# Nanobody replacements against a tyrosine-type recombinase/integrase

The target is a tyrosine-type recombinase/integrase from Iocasia fonsfrigidae.

Target sequence: MFCVNKKLGLRYYSLNEIKKVIQITQNLKHKTILVFIYSSGLRVSEVVKIKMNHIDIERKMLRVPQGKGKKDRYTILSDTALLYLRAYRSKYKIYEWLFPGRGEKHLSVRSVQKIFKKAVSKGI

Starting nanobody, numbered sequentially rather than by an antibody scheme: QVQLQESGGGLVQAGGSLRLSCAASGSSGSFDSMGWYRQAPGKQREFVAISVARLTAYAGSVKGRFTISRDNAKNTVYLQMNSLEPEDTAVYYCNVWRGWTEYWGQGTQVTVSA

A model of the two together, with the target as the first chain:
């Protein structure tokens, strides 16, 4: 079951409905974020904190740091996620944060919530 | 030393078709990703199509008109472009990946006249 922040409401949508939201999203950065959340089972708070060195291309794995004193969890980097990662990386300059926000910071949870709400209003 | 050679560009009237090819040489290894991007004058380079494993994806503006395919034995990727529109006029670039290494072709001009 896909688990997302309650404010986004993603836990109330079927997998097919979420796929439709992804399909109608035109912005490549936004689509890549949604694909990572959906296909890798990430929380919104986790996706915004992905760093480039968390991605193991050869093993198709994503390391998700769990916080101070906790063991990291690992999830699969699906072929769909890899596909969009490739397209995204070819278009955008990426340094530390896979999904950068303002300045040297990562993208905010609020920004991701806005991306999802906009896509839902267009396709559901 | 990976080298990409694009071909198949040219001038075509609106509604016409072109088939782009891009052959990768200088490596015995396979690529996990092959794709196409385009750049119109004064605009940013934009995604067109990509092939990863058995999956493909297209930009919304070309979906249904363009088809990406690849021949892994020849390390070659193709873009079949049908129902061309003047808005498709651009330099088309081939892009391939292996691991974290990205390679770009020099580009081929596609011009679609009204």
């Amino acid at each position: 079951m896909f688990c997302v922040n309650k404010k986004l409401g993603l836990r109330y949508y079927s997998l097919n409905e979420i796929k439709k939201v992804i399909q109608i999203t035109q912005n490549l950065k936004h689509k890549t974020i949604l694909v990572f959340i959906y296909s890798s089972g990430l929380r919104v708070s986790e996706v915004v904190k992905i760093k480039m060195n968390h991605i193991d291309i050869e093993r198709k794995m994503l390391r998700v740091p769990q916080g101070k004193g906790k063991k990291d969890r690992y999830t699969i980097l699906s072929d769909t996620a890899l596909l969009y990662l490739r397209a995204y990386r070819s278009k955008y300059k990426i340094y530390e944060w896979l999904f950068p926000g303002r300045g040297e910071k990562h993208l905010s949870v609020r920004s991701v919530q806005k991306i999802f709400k906009k896509a839902v209003s267009k396709g559901i | 030393q990976v080298q990409l050679q694009e071909s198949g560009g040219g001038l075509v009237q609106a509604g016409g078709s072109l088939r782009l090819s891009c052959a990768a040489s200088g490596s015995s290894g396979s690529f996990d990703s092959m794709g196409w991007y385009r750049q119109a004058p004064g605009k940013q380079r934009e995604f067109v199509a990509i092939s990863v494993a058995r999956l493909t994806a297209y930009a919304g503006s070309v979906k249904g008109r363009f088809t990406i395919s690849r021949d892994n034995a020849k390390n070659t990727v193709y873009l079949q472009m049908n129902s061309l529109e003047p808005e498709d006029t651009a330099v088309y670039y081939c892009n391939v990946w292996r691991g974290w290494t990205e390679y770009w072709g020099q580009g081929t001009q596609v011009t679609v006249s009204a």

All structures and binding effects described here are computed predictions, not measurements.

## CDR2, CDR3 and the target helix from L83 to S90

Q: In terms of binding, is the nanobody's T56D variant an improvement or a regression over the starting design, the initial reference?

A: A large predicted regression. Binder T56 in CDR2 only grazes target L83, yet with aspartate the complex cannot be modelled reliably. A negative charge may be costly beside that nonpolar side chain.

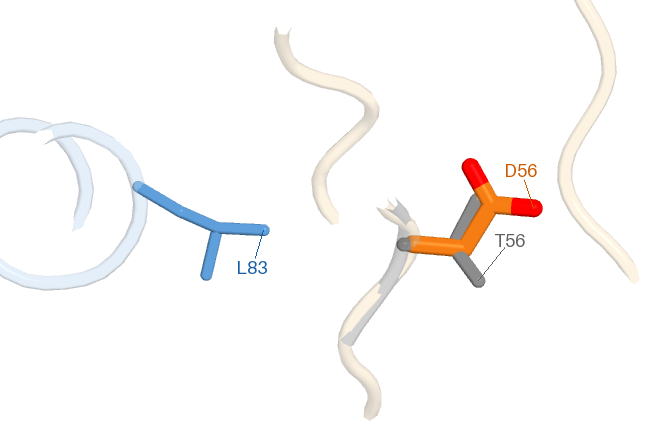
T56D overlaid on the reference pose near target L83, with the old side chain gray, the new one orange and the target blue. The close-ups each come from a single predicted structure, whose polar contacts are dashed; some don't hold up in repeat predictions, and the text doesn't count them.

Q: What does N95F in CDR3 do to affinity for the target?

A: It sharply lowers predicted affinity. Binder N95 lightly touches target S90, and the phenylalanine variant finds no dependable binding position. There may be too little room for a rigid ring.

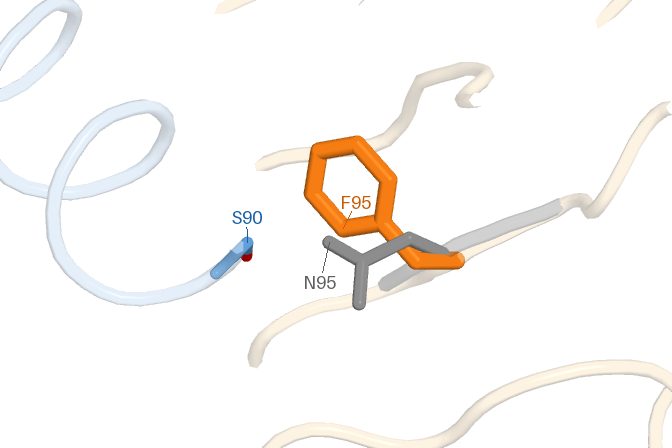
N95F overlaid on the reference pose, with target S90.

Q: Does W97L in CDR3 compromise binding?

A: Yes, predicted binding is severely compromised. Binder W97 lies against target R86 and R89 and hydrogen-bonds to S90, whereas the variant has no convincing placement. Leucine's side chain cannot form hydrogen bonds, which probably suits this polar patch poorly.

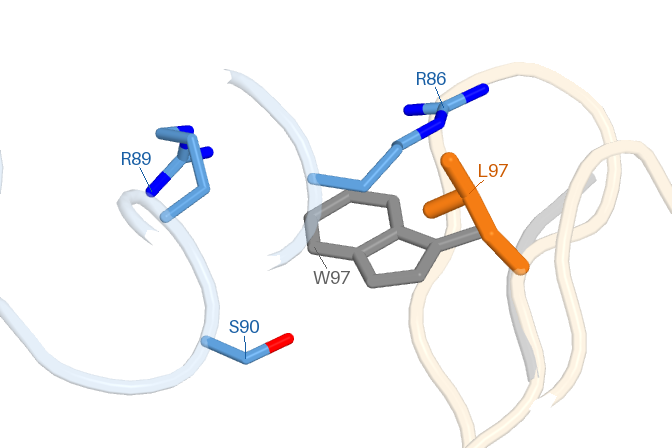
W97L overlaid on the reference pose, with target R86, R89 and S90.

Q: Is the interaction with the target likely to be reinforced by I50L in CDR2?

A: Yes, strongly in the prediction, and this variant becomes the reference. Binder I50 rests on target L83, while leucine brushes L83, R86 and A87. Binder L55 also gains packing against target L83. The nonpolar side chains may settle together better, though such light contacts hardly explain the size of the gain.

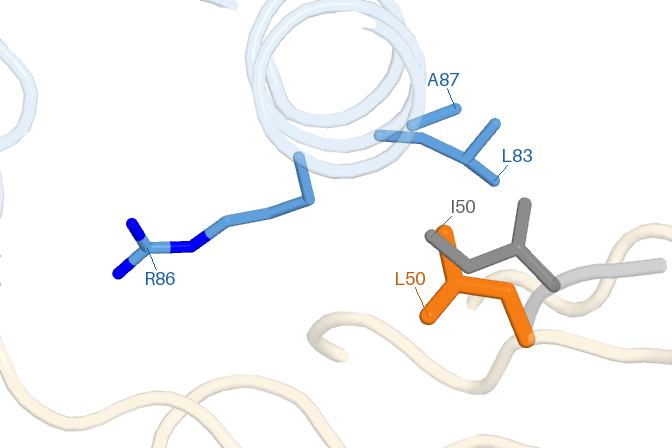
I50L with target L83, R86 and A87.

Q: Should I prioritize W97Q when choosing which binders to make?

A: There is no particular reason on this reference, as predicted binding is about unchanged. Glutamine keeps the packing against target R86 and hydrogen-bonds to it, but gives up tryptophan's contacts with R89 and S90. Binder S33 and L50 gain contacts with target R86, while binder E102 loses its bond to target S90. These changes may cancel, and the replacement is not kept.

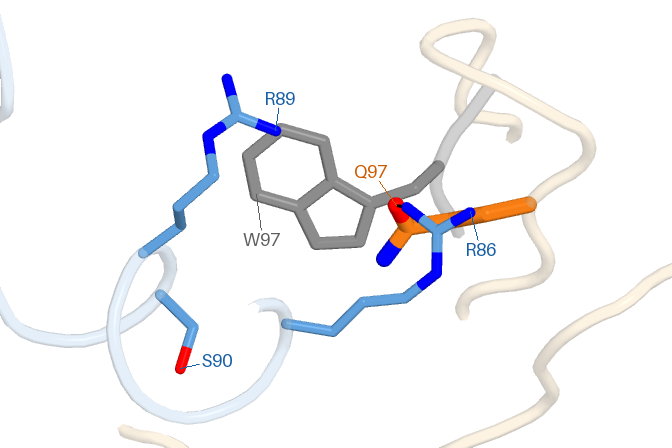
W97Q with target R86, R89 and S90.

Q: Is G99R in CDR3 an improvement or a regression for binding?

A: A large regression in the model. The backbone of binder G99 hydrogen-bonds to target R86, but arginine holds no stable contact. The binder shifts, and its W100 loses contact with target L85. The loop may need a backbone shape that glycine adopts more easily.

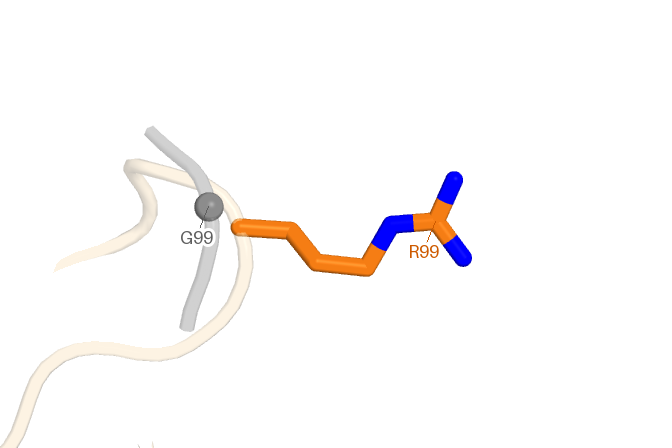
G99R, with the old binder overlaid on the new pose.

## CDR1, CDR2 and the target helix from D79 to A87

Q: What does L50P do to affinity?

A: It lowers predicted affinity. Proline sits against target A87 but lacks leucine's light contacts with L83 and R86. The salt bridge from binder D32 moves from target R86 to K60, and binder L55 stops packing against target L83. Proline's constrained backbone may be rearranging its neighbours.

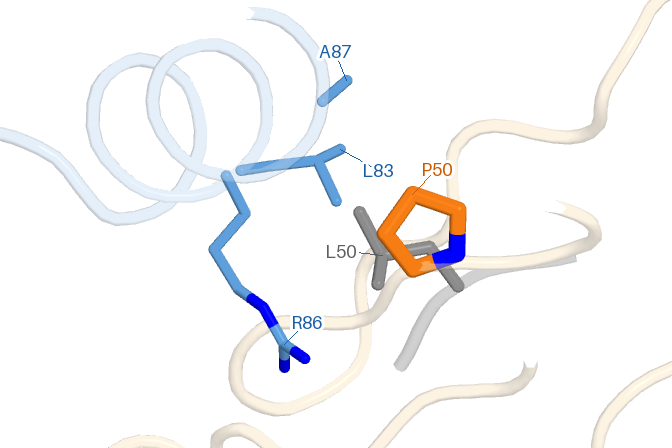
L50P with target L83, R86 and A87.

Q: Is binding compromised by L55S in CDR2?

A: Yes, it is predicted to weaken. Binder L55 fits against target D79, T80 and L83, which serine scarcely reaches. Binder W97 also loses its bond to target S90. Serine probably offers too little nonpolar surface for this end of the helix.

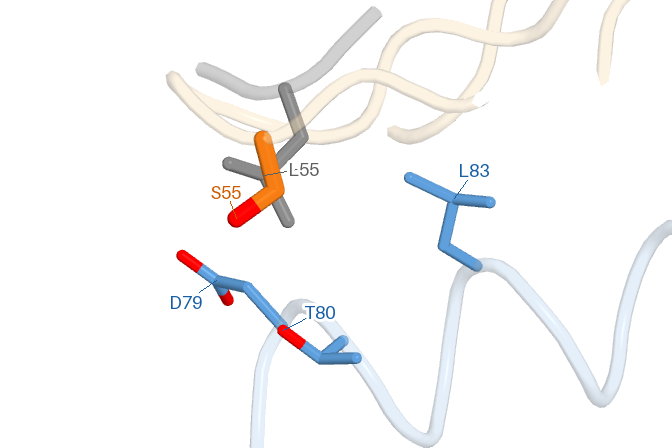
L55S with target D79, T80 and L83.

Q: Is T56I likely to reinforce the interaction?

A: No, the model leaves it about as it is, and the reference stands. Threonine and isoleucine both just skim target L83. This tolerance suggests that aspartate's problem is its charge or shape, rather than the missing hydroxyl.

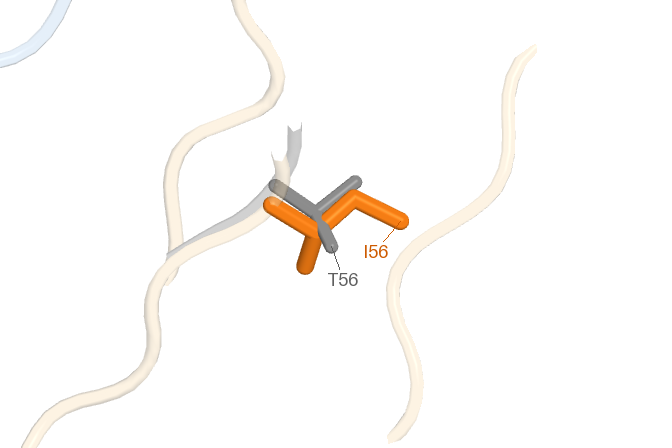
T56I in close-up.

Q: Does S33N in CDR1 deserve priority among binders to make?

A: Not particularly: expected binding is similar, so serine stays. Binder S33 lies against target R86, and asparagine adds backbone and side-chain hydrogen bonds to it. However, that arginine loses its salt bridge with binder D32 and its bond to binder G99. It seems to exchange partners without net benefit.

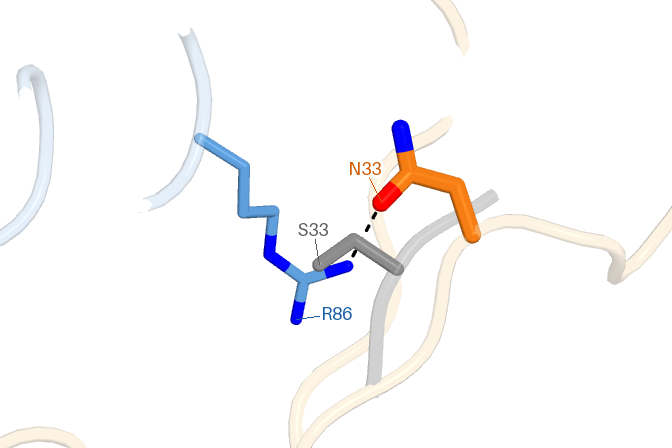
S33N with target R86.

Q: Are D32G and L50R together an improvement or a regression over the reference?

A: A large predicted regression, with no reliable bound arrangement. Glycine removes the binder's salt bridge to target R86. Arginine puts a positive charge where leucine grazes target L83, A87 and the already positive R86. Either could be harmful, and the trial does not separate them.

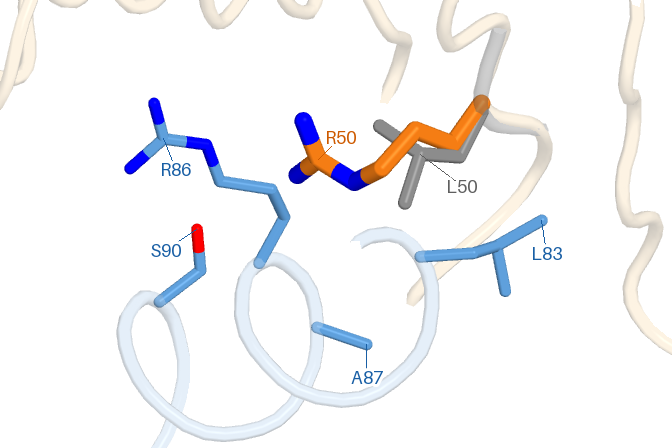
L50R overlaid on the reference pose, with target L83, R86, A87 and S90.

## CDR2 near target D79 and CDR3 near target S90

Q: What do L55Y and E102L together do to affinity?

A: They greatly lower predicted affinity. In the reference, binder L55 covers target D79, T80 and L83, and binder E102 hydrogen-bonds to target S90. The variant cannot be placed with confidence. Tyrosine may be too bulky, but this trial alone cannot assign blame.

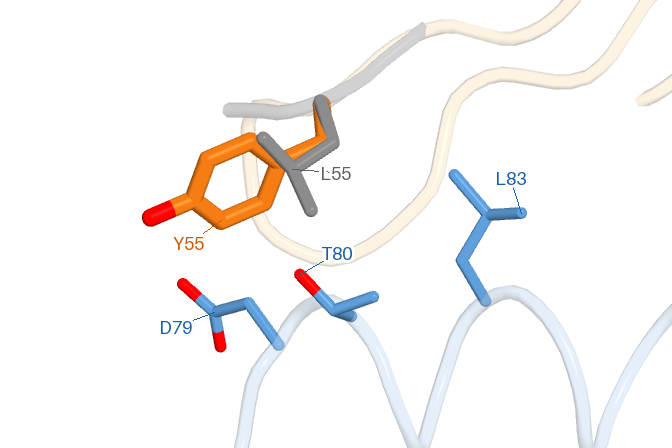
L55Y overlaid on the reference pose, with target D79, T80 and L83.

Q: Does L55T compromise binding?

A: No, modelled binding is about the same, and the reference keeps leucine. Threonine gives up packing against target D79 and T80 but holds on to L83, which binder L50 now also presses against. Its extra methyl group may explain why it fares better than serine.

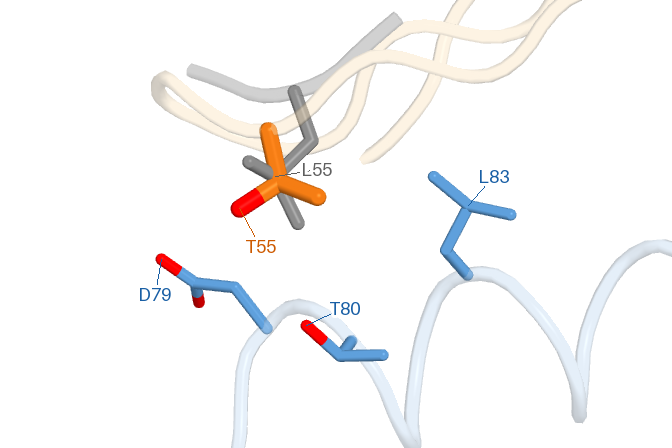
L55T with target D79, T80 and L83.

Q: Is the interaction likely to be reinforced by L50I combined with E102L?

A: Yes, it is predicted to strengthen, and both enter the reference. Isoleucine turns light contacts with target L83, R86 and A87 into firm packing, while binder L102 only grazes target S90, where glutamate had a hydrogen bond. Binder F47, A57 and N95 gain contacts with target A87, Y84 and S90, respectively.

This step cannot be credited to either replacement alone. However, L50I restores the original residue, so the variant differs from the start only by E102L, which supports leucine at 102 in that setting.

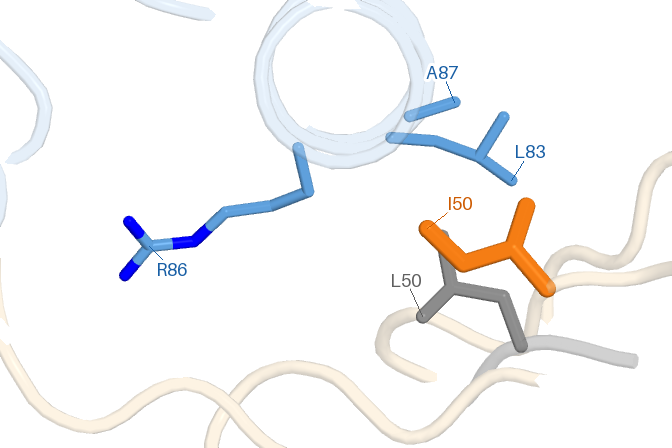
L50I with target L83, R86 and A87.

Q: Should I prioritize L55G?

A: No, predicted binding falls steeply. In this reference, binder L55 rests on target D79 and T80, whereas glycine makes only faint contact with L83. Binder V52 also loses its packing against target L82. Removing the side chain probably leaves CDR2 less supported and more flexible.

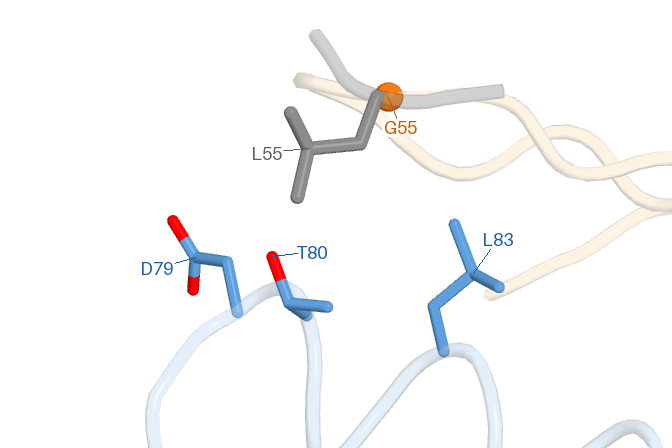
L55G with target D79, T80 and L83.

Q: For binding, is L102R an improvement or a regression?

A: A predicted regression. Arginine lies against target S90 and hydrogen-bonds to it, which is more than leucine does. But binder F47 loses packing against target A87, and binder I50 against target L83 and A87. The local bond seems to come at the expense of nonpolar fit elsewhere.

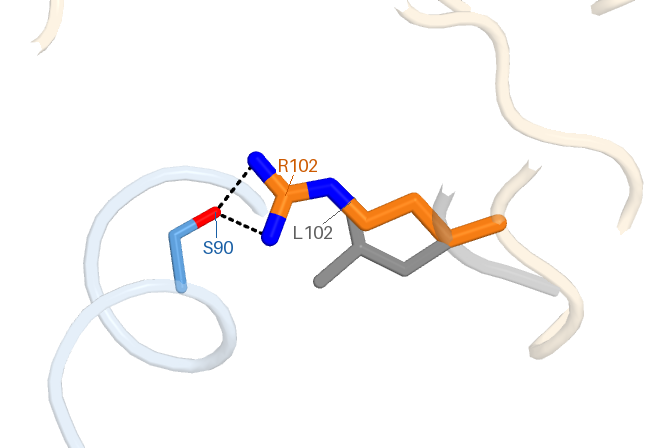
L102R with target S90.

Q: How do A53G and W97Y together affect affinity?

A: Computed affinity drops sharply. Glycine loses the contact between binder A53 and target D79. Tyrosine preserves tryptophan's contacts with target R86, R89 and S90 and adds a bond to the R86 backbone. Binder S33 and V52 lose packing against target R86 and L82, respectively. A loosened CDR2 is plausible, but neither replacement is tested alone.

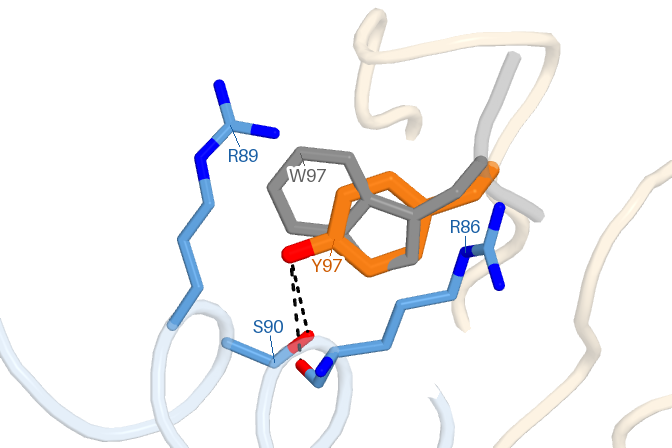
W97Y with target R86, R89 and S90.

Q: Does L55I compromise binding?

A: Yes, severely in the prediction. Leucine fits against target D79 and T80, yet its isomer yields no trustworthy complex. Shape may matter, although branching near the backbone is not a full explanation, since threonine shares it and is tolerated on the previous reference.

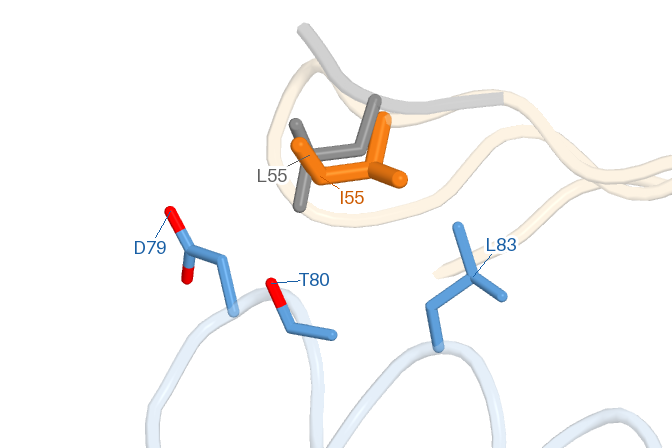
L55I overlaid on the reference pose, with target D79, T80 and L83.

Q: Is W97Q likely to reinforce the interaction when the reference carries I50 and L102?

A: Yes, predicted binding strengthens, and the replacement is kept. Glutamine loses tryptophan's packing against target R89, but stays against R86 and hydrogen-bonds to its side chain, its backbone and S90. Binder Y37 moves its hydrogen bond from target S90 to the A87 backbone, and the backbone of binder R45 bonds to target K91. In the earlier W97Q trial glutamine lacks the S90 bond, which may help explain the different outcomes.

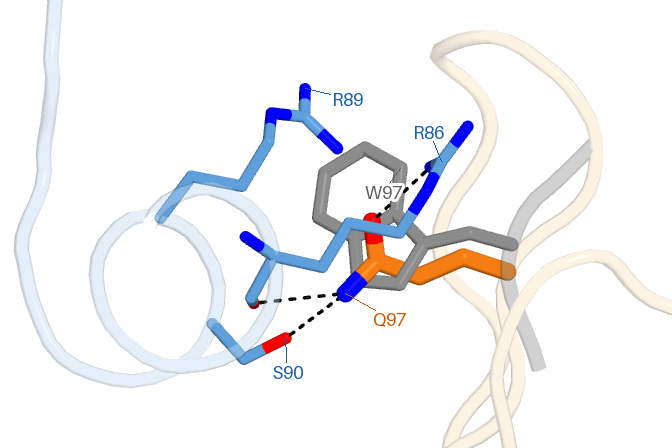
W97Q with target R86, R89 and S90.

## The whole interface

The best design overall carries W97Q and E102L. It is predicted to bind far better than the start, and its interface is modelled with confidence.

Final sequence: QVQLQESGGGLVQAGGSLRLSCAASGSSGSFDSMGWYRQAPGKQREFVAISVARLTAYAGSVKGRFTISRDNAKNTVYLQMNSLEPEDTAVYYCNVQRGWTLYWGQGTQVTVSA

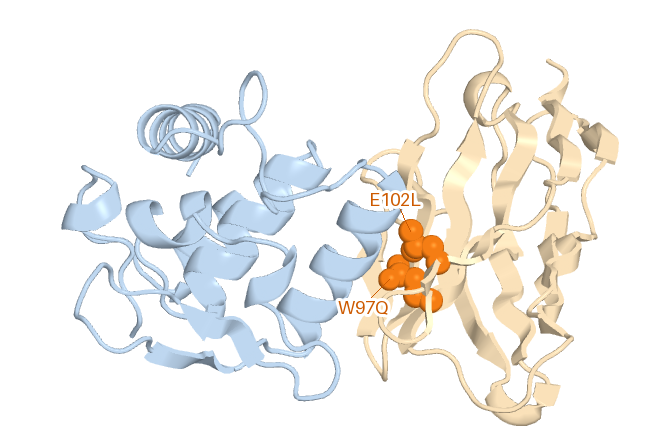
The final complex, with the target pale blue, the binder pale orange and the side chains changed by W97Q and E102L as orange spheres.

The predictions favor a binder that covers the target helix from D79 to K91. Its polar contacts centre on target R86, held by binder D32, Q97 and the G99 backbone, and on target S90, bonded by binder N95 and Q97. Position 97 appears to need a side chain that can hydrogen-bond, with glutamine's advantage depending on its neighbours.

Around this centre, the models favor nonpolar packing. Binder F47, I50, V52 and A57 together cover target L83, Y84 and A87, while binder W100 meets target M52, I55, I57 and L85. Position 50 suits isoleucine or leucine, depending on context. Position 55 suits leucine against target D79 and T80, with threonine tolerated in one setting. Alongside binder I50, position 102 favors leucine over either charged residue, and it finally rests against target R89 and S90.

The predictions argue against aspartate at binder position 56, phenylalanine at 95, leucine at 97, arginine at 99 or 102, proline at 50, and glycine, serine or isoleucine at 55. They also give no reason to add a hydrogen bond that displaces an existing salt bridge or nonpolar packing.